Ranking variants of a minibinder against a Psychromonas HEAT repeat protein

The target is a HEAT repeat domain-containing protein from Psychromonas.

Target sequence, possibly one domain of the protein: MYPYCDKTKNIINLIGSGDAAYVPKAITCALKTLDAIAANEELDNKIREDAAFAAANLALSDYNDND

Starting minibinder sequence: SEDALAAKRLVALRDIIAYVLSTLELGKNNPEIKAKLLVIVREFKRFINSGLPGQDDLDALESIRAKARALDAEAKAAS

Here is the predicted structure of the unmutated complex.
Amino acid sequence: MYPYCDKTKNIINLIGSGDAAYVPKAITCALKTLDAIAANEELDNKIREDAAFAAANLALSDYNDND
Amino acid sequence: SEDALAAKRLVALRDIIAYVLSTLELGKNNPEIKAKLLVIVREFKRFINSGLPGQDDLDALESIRAKARALDAEAKAAS
């Protein structure tokens, strides 16, 4: 189970301010939340797979080897 | 069954992400590890961009997981 992150509110505010230095932490928090959904055996496997797929897309989108 | 395949795919996806993130942190100052990780990440991005639901690509996903696991073990040994 993913522990809730009190920093989520701070990350949202920083994204609104346009400070790019905080974007990776916001993405990390989202990844942990998506993984917690994927790990929750009480949910349908399709929902869990969709969460795992979204986490993969997000992690790969943030990892850019051409910049 | 489709439910069983979804379970296997979600586990493989979760494992690959965990290995990639672990390897990225452990090898952040290791050019050789970073180069090997880039190869795996490109392969994984290609898989993700081809679409997942309803594909018989579990073997490809498992192959990527095995490579990511092996590299993460290498990164842990070097750190």

However plausible they look, the structures and binding effects below are computed predictions, not measurements.

Step 1. The binder bearing V41Y is predicted to underperform the running best, here the starting design. V41, on the binder's second helix, rests against the target's L60 and Y63. With tyrosine there, the complex cannot be modelled reliably. A likely reason is that the large ring does not fit a space suited to a small hydrophobic side chain. V41 stays.

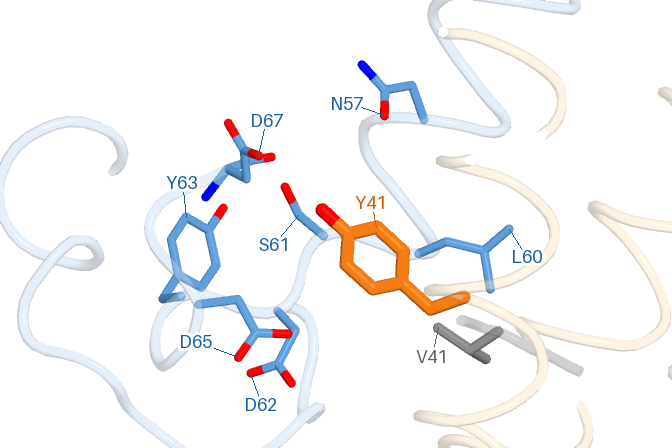
V41Y near target residues including L60 and Y63, with the old side chain in gray, the new one in orange and the target's residues in blue. Only one of the repeated predictions is pictured each time, with dashes for its possible hydrogen bonds; the text counts only contacts that most of the models share.

Step 2. Applied to the running best, D3M is expected to disfavor binding. D3, early in the binder's first helix, lies against the target's N45 and hydrogen bonds to it. Methionine is a poor partner for an asparagine amide, so losing that bond may be the cost, although the variant's placement is too uncertain to confirm this. D3 is kept.

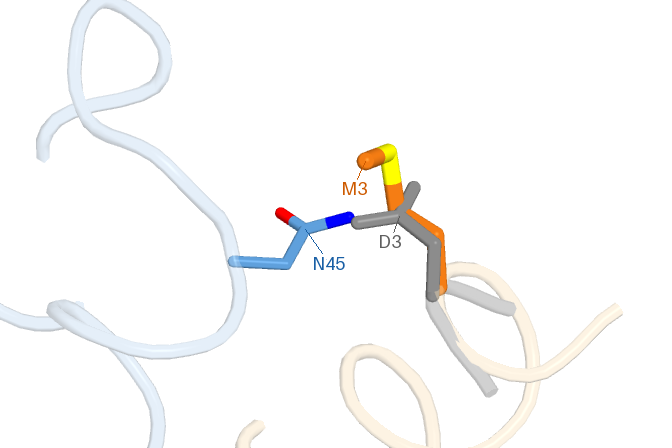
D3M beside target N45, with the variant laid onto the earlier design's pose.

Step 3. For K34L, predicted binding is weakened relative to the running best. K34, on the binder's second helix, has no consistent contact with the target, and the leucine variant gives no dependable structure of the complex. The contacts do not explain this result, and the mutation is dropped.

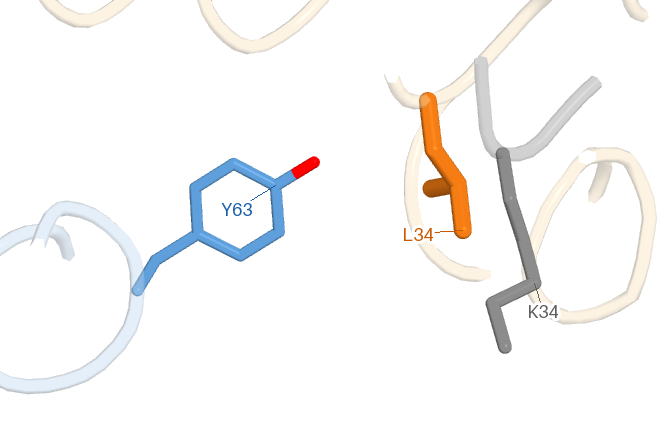
K34L shown with target Y63.

Step 4. In this binder, L10T boosts predicted binding. From the first helix, leucine lies against the target's N45, R48 and E49. Threonine keeps the R48 contact, meets target A38 and hydrogen bonds to the backbone of target E49. This suggests that the site suits a compact side chain offering both a methyl group and a hydroxyl. L10T joins the running best.

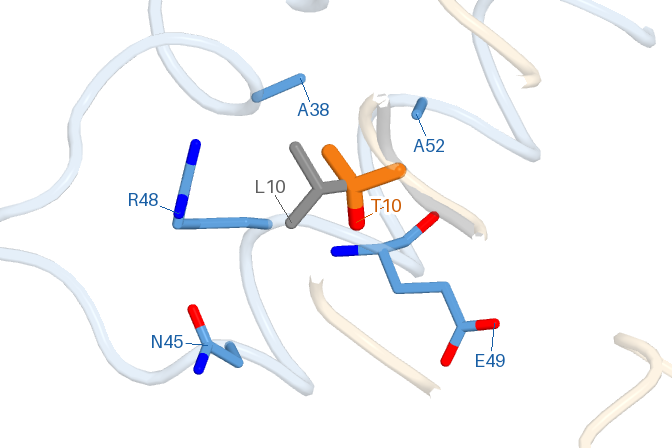
L10T among target A38, N45, R48 and E49, with the old binder laid onto the new pose.

Step 5. The binder bearing K45Q is predicted to perform like the running best. In the current model, K45 on the binder's second helix leans on target Y63. Glutamine hydrogen bonds to the backbone of target L60 and Y63 and touches S61. Nearby, binder V20 replaces V41 against target L60, and binder I48 reaches target S61. The changes appear to balance out, and K45 stays.

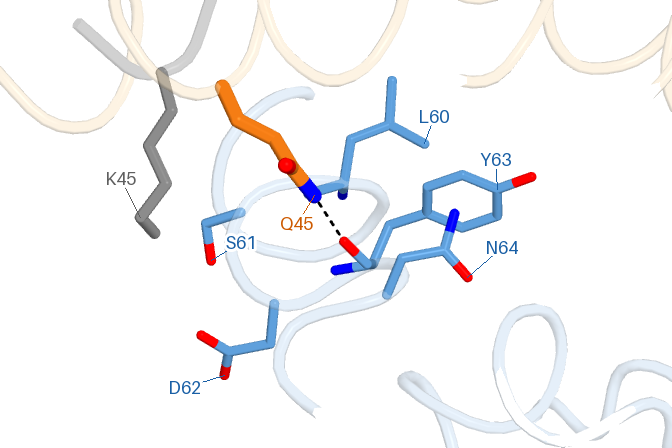
K45Q alongside target L60, S61 and Y63.

Step 6. Applied to the running best, D3H is predicted to disfavor binding. Binder D3 now sits near the target's negatively charged D44 while still hydrogen bonding to target N45. Histidine removes the like-charge pairing, but leaves the binder without a convincing placement. As with methionine, the inference is that aspartate's hold on N45 is worth more than the repulsion costs. D3 remains.

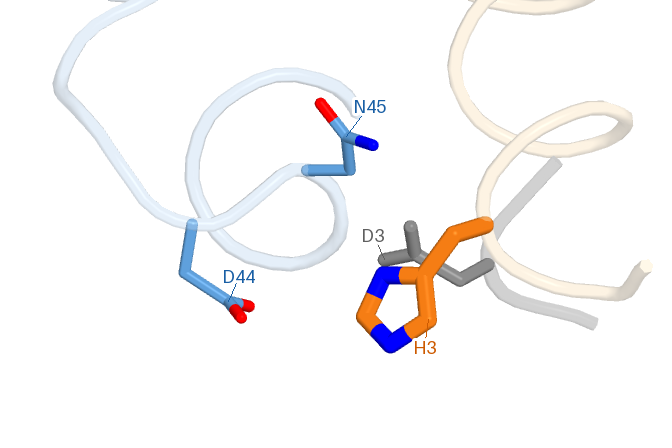
D3H next to target D44 and N45.

Step 7. With A7T, computed binding is weaker than that of the running best. A7, on the binder's first helix, only grazes target N45, and the threonine variant cannot be positioned with confidence. Threonine branches close to the backbone, which may crowd this spot or strain the helix, but the contacts do not settle the cause. The mutation is set aside.

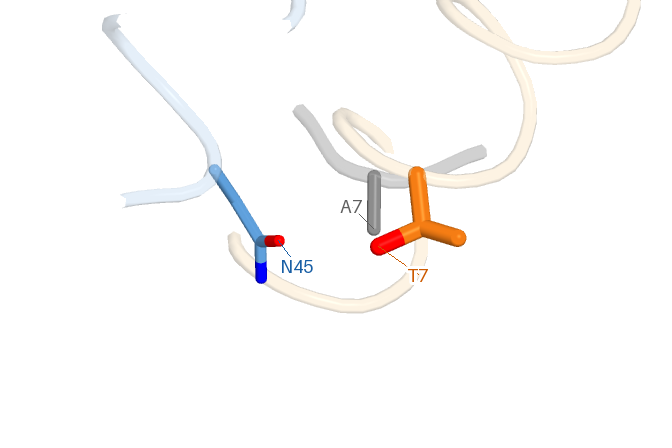
A7T beside target N45.

Step 8. In this binder, R65K does not appreciably alter predicted binding. Position 65 is on the third helix, where neither arginine nor lysine keeps in contact with the target. Binder K45 picks up a contact with target L60, to no evident benefit. A swap that preserves charge away from the interface often matters little, and R65 is retained.

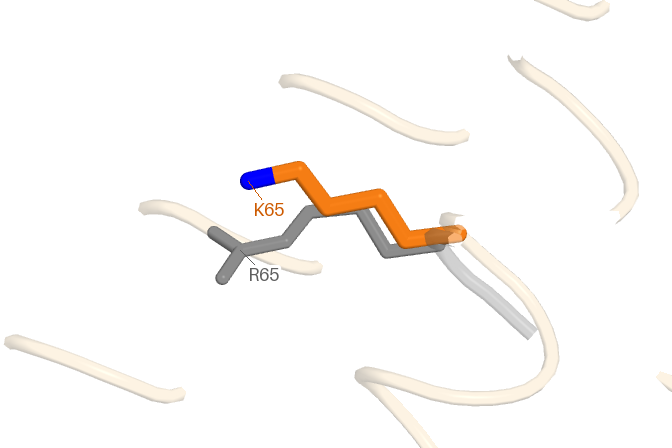
R65K, with no target residue close enough to be drawn.

Step 9. The binder bearing A6P is expected to underperform the running best. A6, on the first helix, touches target N45 and E49. Proline adds target K46, and binder K45 gains target L60, but binder D3 loses its hydrogen bond and packing with target N45. Proline lacks a backbone NH and may distort the start of the helix, displacing D3. It is not carried forward.

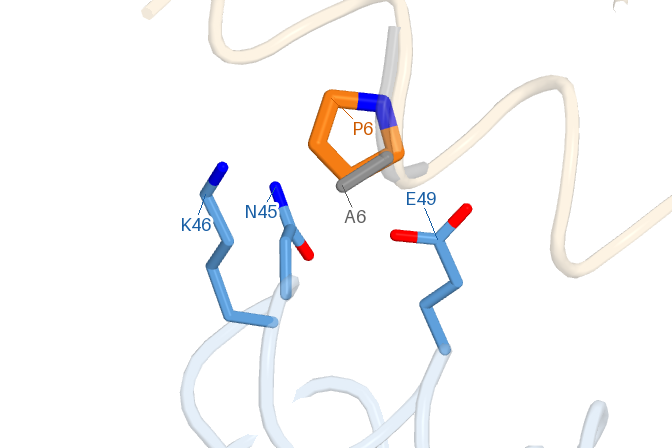
A6P facing target N45, K46 and E49.

Step 10. Applied to the running best, L38I is predicted to be about binding-neutral. Leucine, on the binder's second helix, only brushes target Y63 in this model, and isoleucine does the same. So light a contact probably cannot distinguish two hydrophobic side chains of equal size. L38 stays.

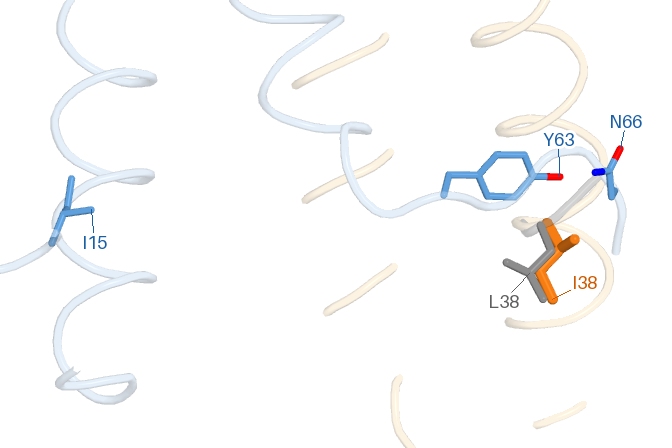
L38I with target I15, Y63 and N66.

Step 11. For A6R, predicted binding is improved relative to the running best. Arginine keeps alanine's contacts with target N45 and E49, extends to target K46 and forms a salt bridge with E49. Binder F47 also settles against target F53. Proline reaches the same target residues and fares worse, so the gain plausibly comes from adding a charge pair with a helix-friendly residue. The running best now carries L10T+A6R.

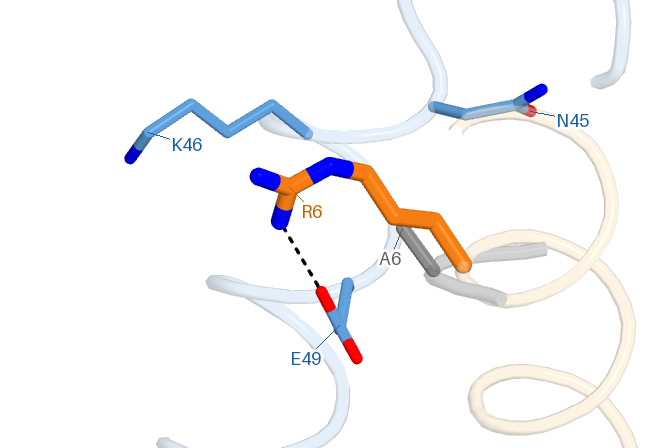
A6R facing target N45, K46 and E49.

Step 12. In this binder, I17G sharply reduces predicted binding. I17, on the first helix, covers the target's A55 and A56, whose small side chains offer a shallow hydrophobic surface. The glycine variant yields no trustworthy bound structure. Removing the side chain probably leaves a gap in the interface, and glycine's flexibility may also loosen the helix. I17 is kept.

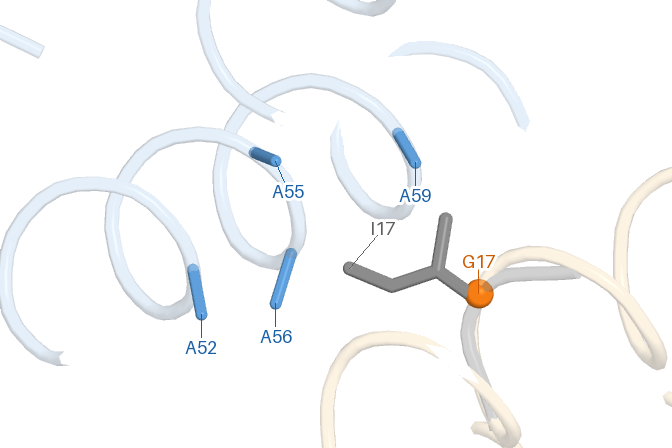
I17G over target A52, A55, A56 and A59, with the variant laid onto the earlier design's pose.

Step 13. The binder bearing I17W is predicted to underperform the running best. Tryptophan gives up isoleucine's contacts with target A55 and A56 and lies against D35 and A59 instead. Binder I48 gains target N57, while binder V41 loses target L60. The ring seems too large to sit where isoleucine does. Together with I17G, this points to a need for a medium-sized hydrophobic residue, and I17 stays.

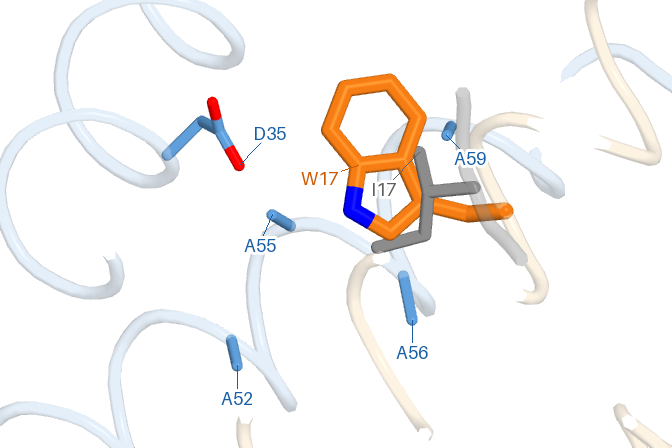
I17W among target D35, A55, A56 and A59.

Step 14. Applied to the running best, R14M is expected to disfavor binding. R14, on the binder's first helix, forms a salt bridge with target D35 and runs along target A38 and A39. Methionine still finds nonpolar contacts, on target A38 and A52, but has no charge to offer D35. Packing alone apparently cannot replace the salt bridge, so R14 remains.

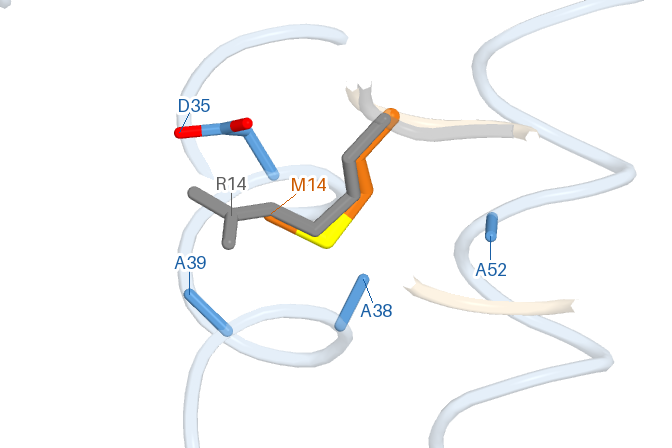
R14M near target D35, A38, A39 and A52, with the old binder laid onto the new pose.

Step 15. With R14E, computed binding is far weaker than that of the running best. Glutamate cannot make arginine's salt bridge with target D35, and no reliable complex emerges. Placing a negative charge opposite D35 would turn attraction into repulsion, which could explain why reversing the charge costs more than removing it. R14 is kept again.

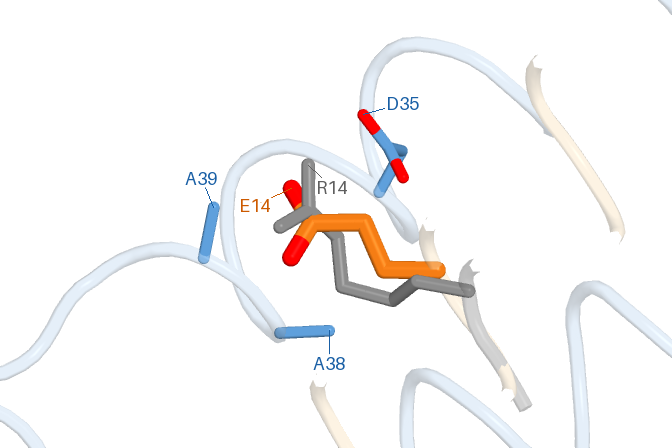
R14E near target D35, A38 and A39.

Step 16. In this binder, A7G leaves predicted binding essentially unaltered. Glycine, like alanine, makes only glancing contact with target N45. The alanine methyl group seems to contribute little, so threonine's trouble here more likely comes from what it adds than from anything lost. The running best keeps A7.

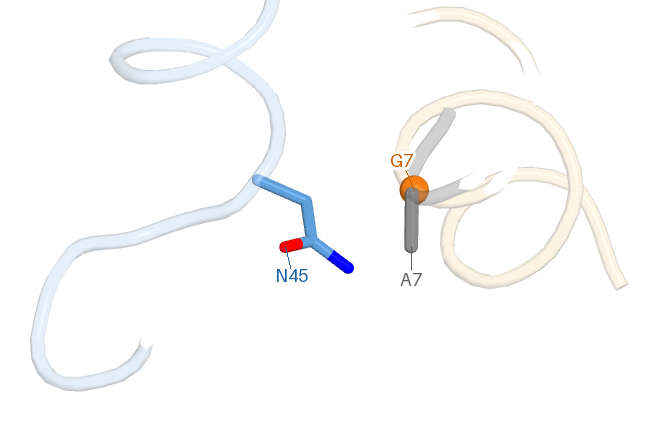
A7G beside target N45.

Step 17. The binder bearing L24K is predicted to outperform the running best. L24, late in the first helix, rests on target Y63. Lysine preserves that contact and adds a salt bridge with target D62. Its hydrocarbon stem can stand in for leucine against the ring while its charged tip reaches the acid, which probably accounts for the gain. The running best becomes L10T+A6R+L24K.

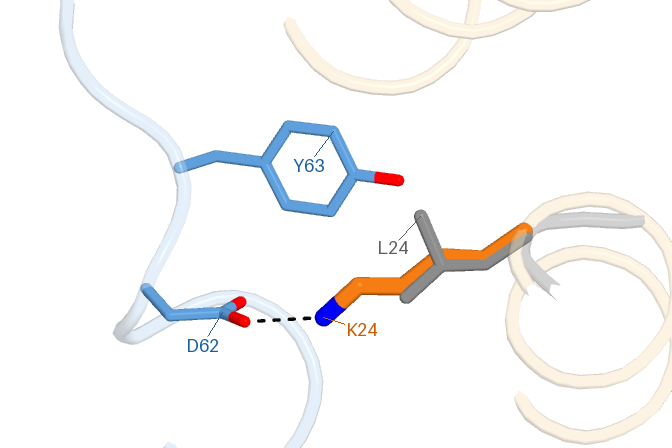
L24K by target D62 and Y63, with the old binder laid onto the new pose.

Step 18. Applied to the running best, A7S is expected to be roughly binding-neutral. Serine skims target N45, as alanine does, and also comes just within reach of target R48. Across the variants tried, binder position 7 appears to accept small, unbranched residues about equally. A7 stays.

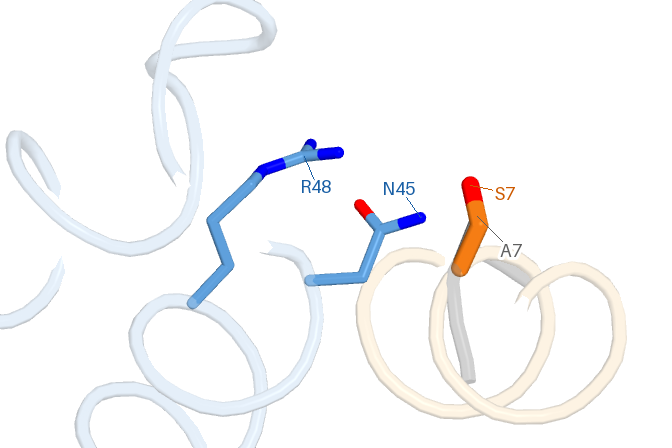
A7S beside target N45 and R48.

Step 19. For K45V, predicted binding is weakened relative to the running best. By now binder K45 lies against target L60, hydrogen bonds to the backbone of Y63 and forms a salt bridge with D65. Valine retains only the L60 contact. Glutamine, which also bonds to this loop's backbone, is tolerated in an earlier design, so reach and hydrogen bonding may matter more than charge. K45 is retained.

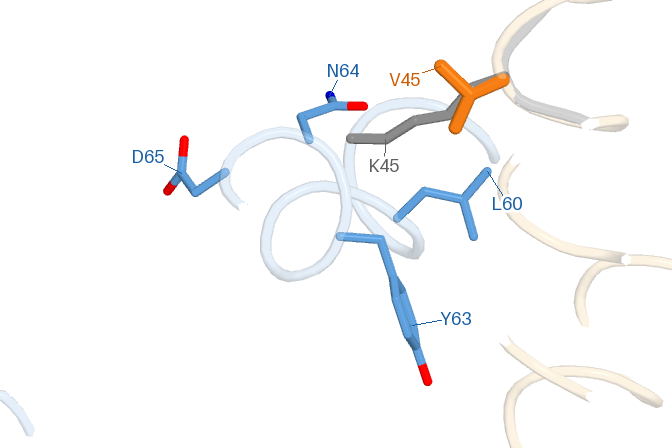
K45V alongside target L60, Y63 and D65.

The best design overall carries A6R+L10T+L24K. It is predicted to bind far better than the starting design, and its interface is modelled with confidence.

Final sequence: SEDALRAKRTVALRDIIAYVLSTKELGKNNPEIKAKLLVIVREFKRFINSGLPGQDDLDALESIRAKARALDAEAKAAS

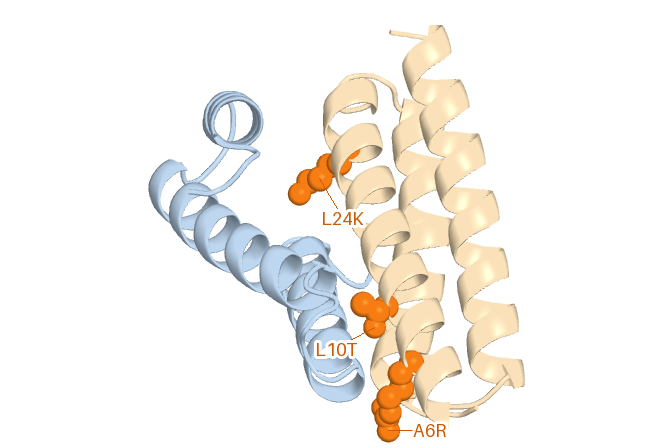
The whole final complex, with the target in pale blue, the binder in pale orange and the side chains of A6R+L10T+L24K as orange spheres.

Against this target, the predictions favor a closely fitted hydrophobic center. Binder L13, I17, F44, F47 and I48 cover the target's A52, F53, A55, A56 and L60, while binder V41 and L38 extend the patch to target Y63. Size appears to matter: isoleucine is preferred to glycine or tryptophan at binder position 17, and valine to tyrosine at 41. The roles of L13, F44, F47 and I48 rest on modelled contacts alone.

Around that center, the predictions favor long, positively charged side chains facing the target's acids: binder R6 and R9 with target E49, R14 with D35, K24 with D62, and K45 with D65. They also favor hydrogen bonds from binder D3 to target N45, from binder T10 to the backbone of target E49, and from a long polar residue at binder position 45 to the backbone of target Y63. The binder changes to avoid most are an acid at 14 and glycine at 17. Smaller predicted penalties come with methionine or histidine at 3, proline at 6, threonine at 7, methionine at 14, leucine at 34, valine at 45 and large rings at 17 or 41.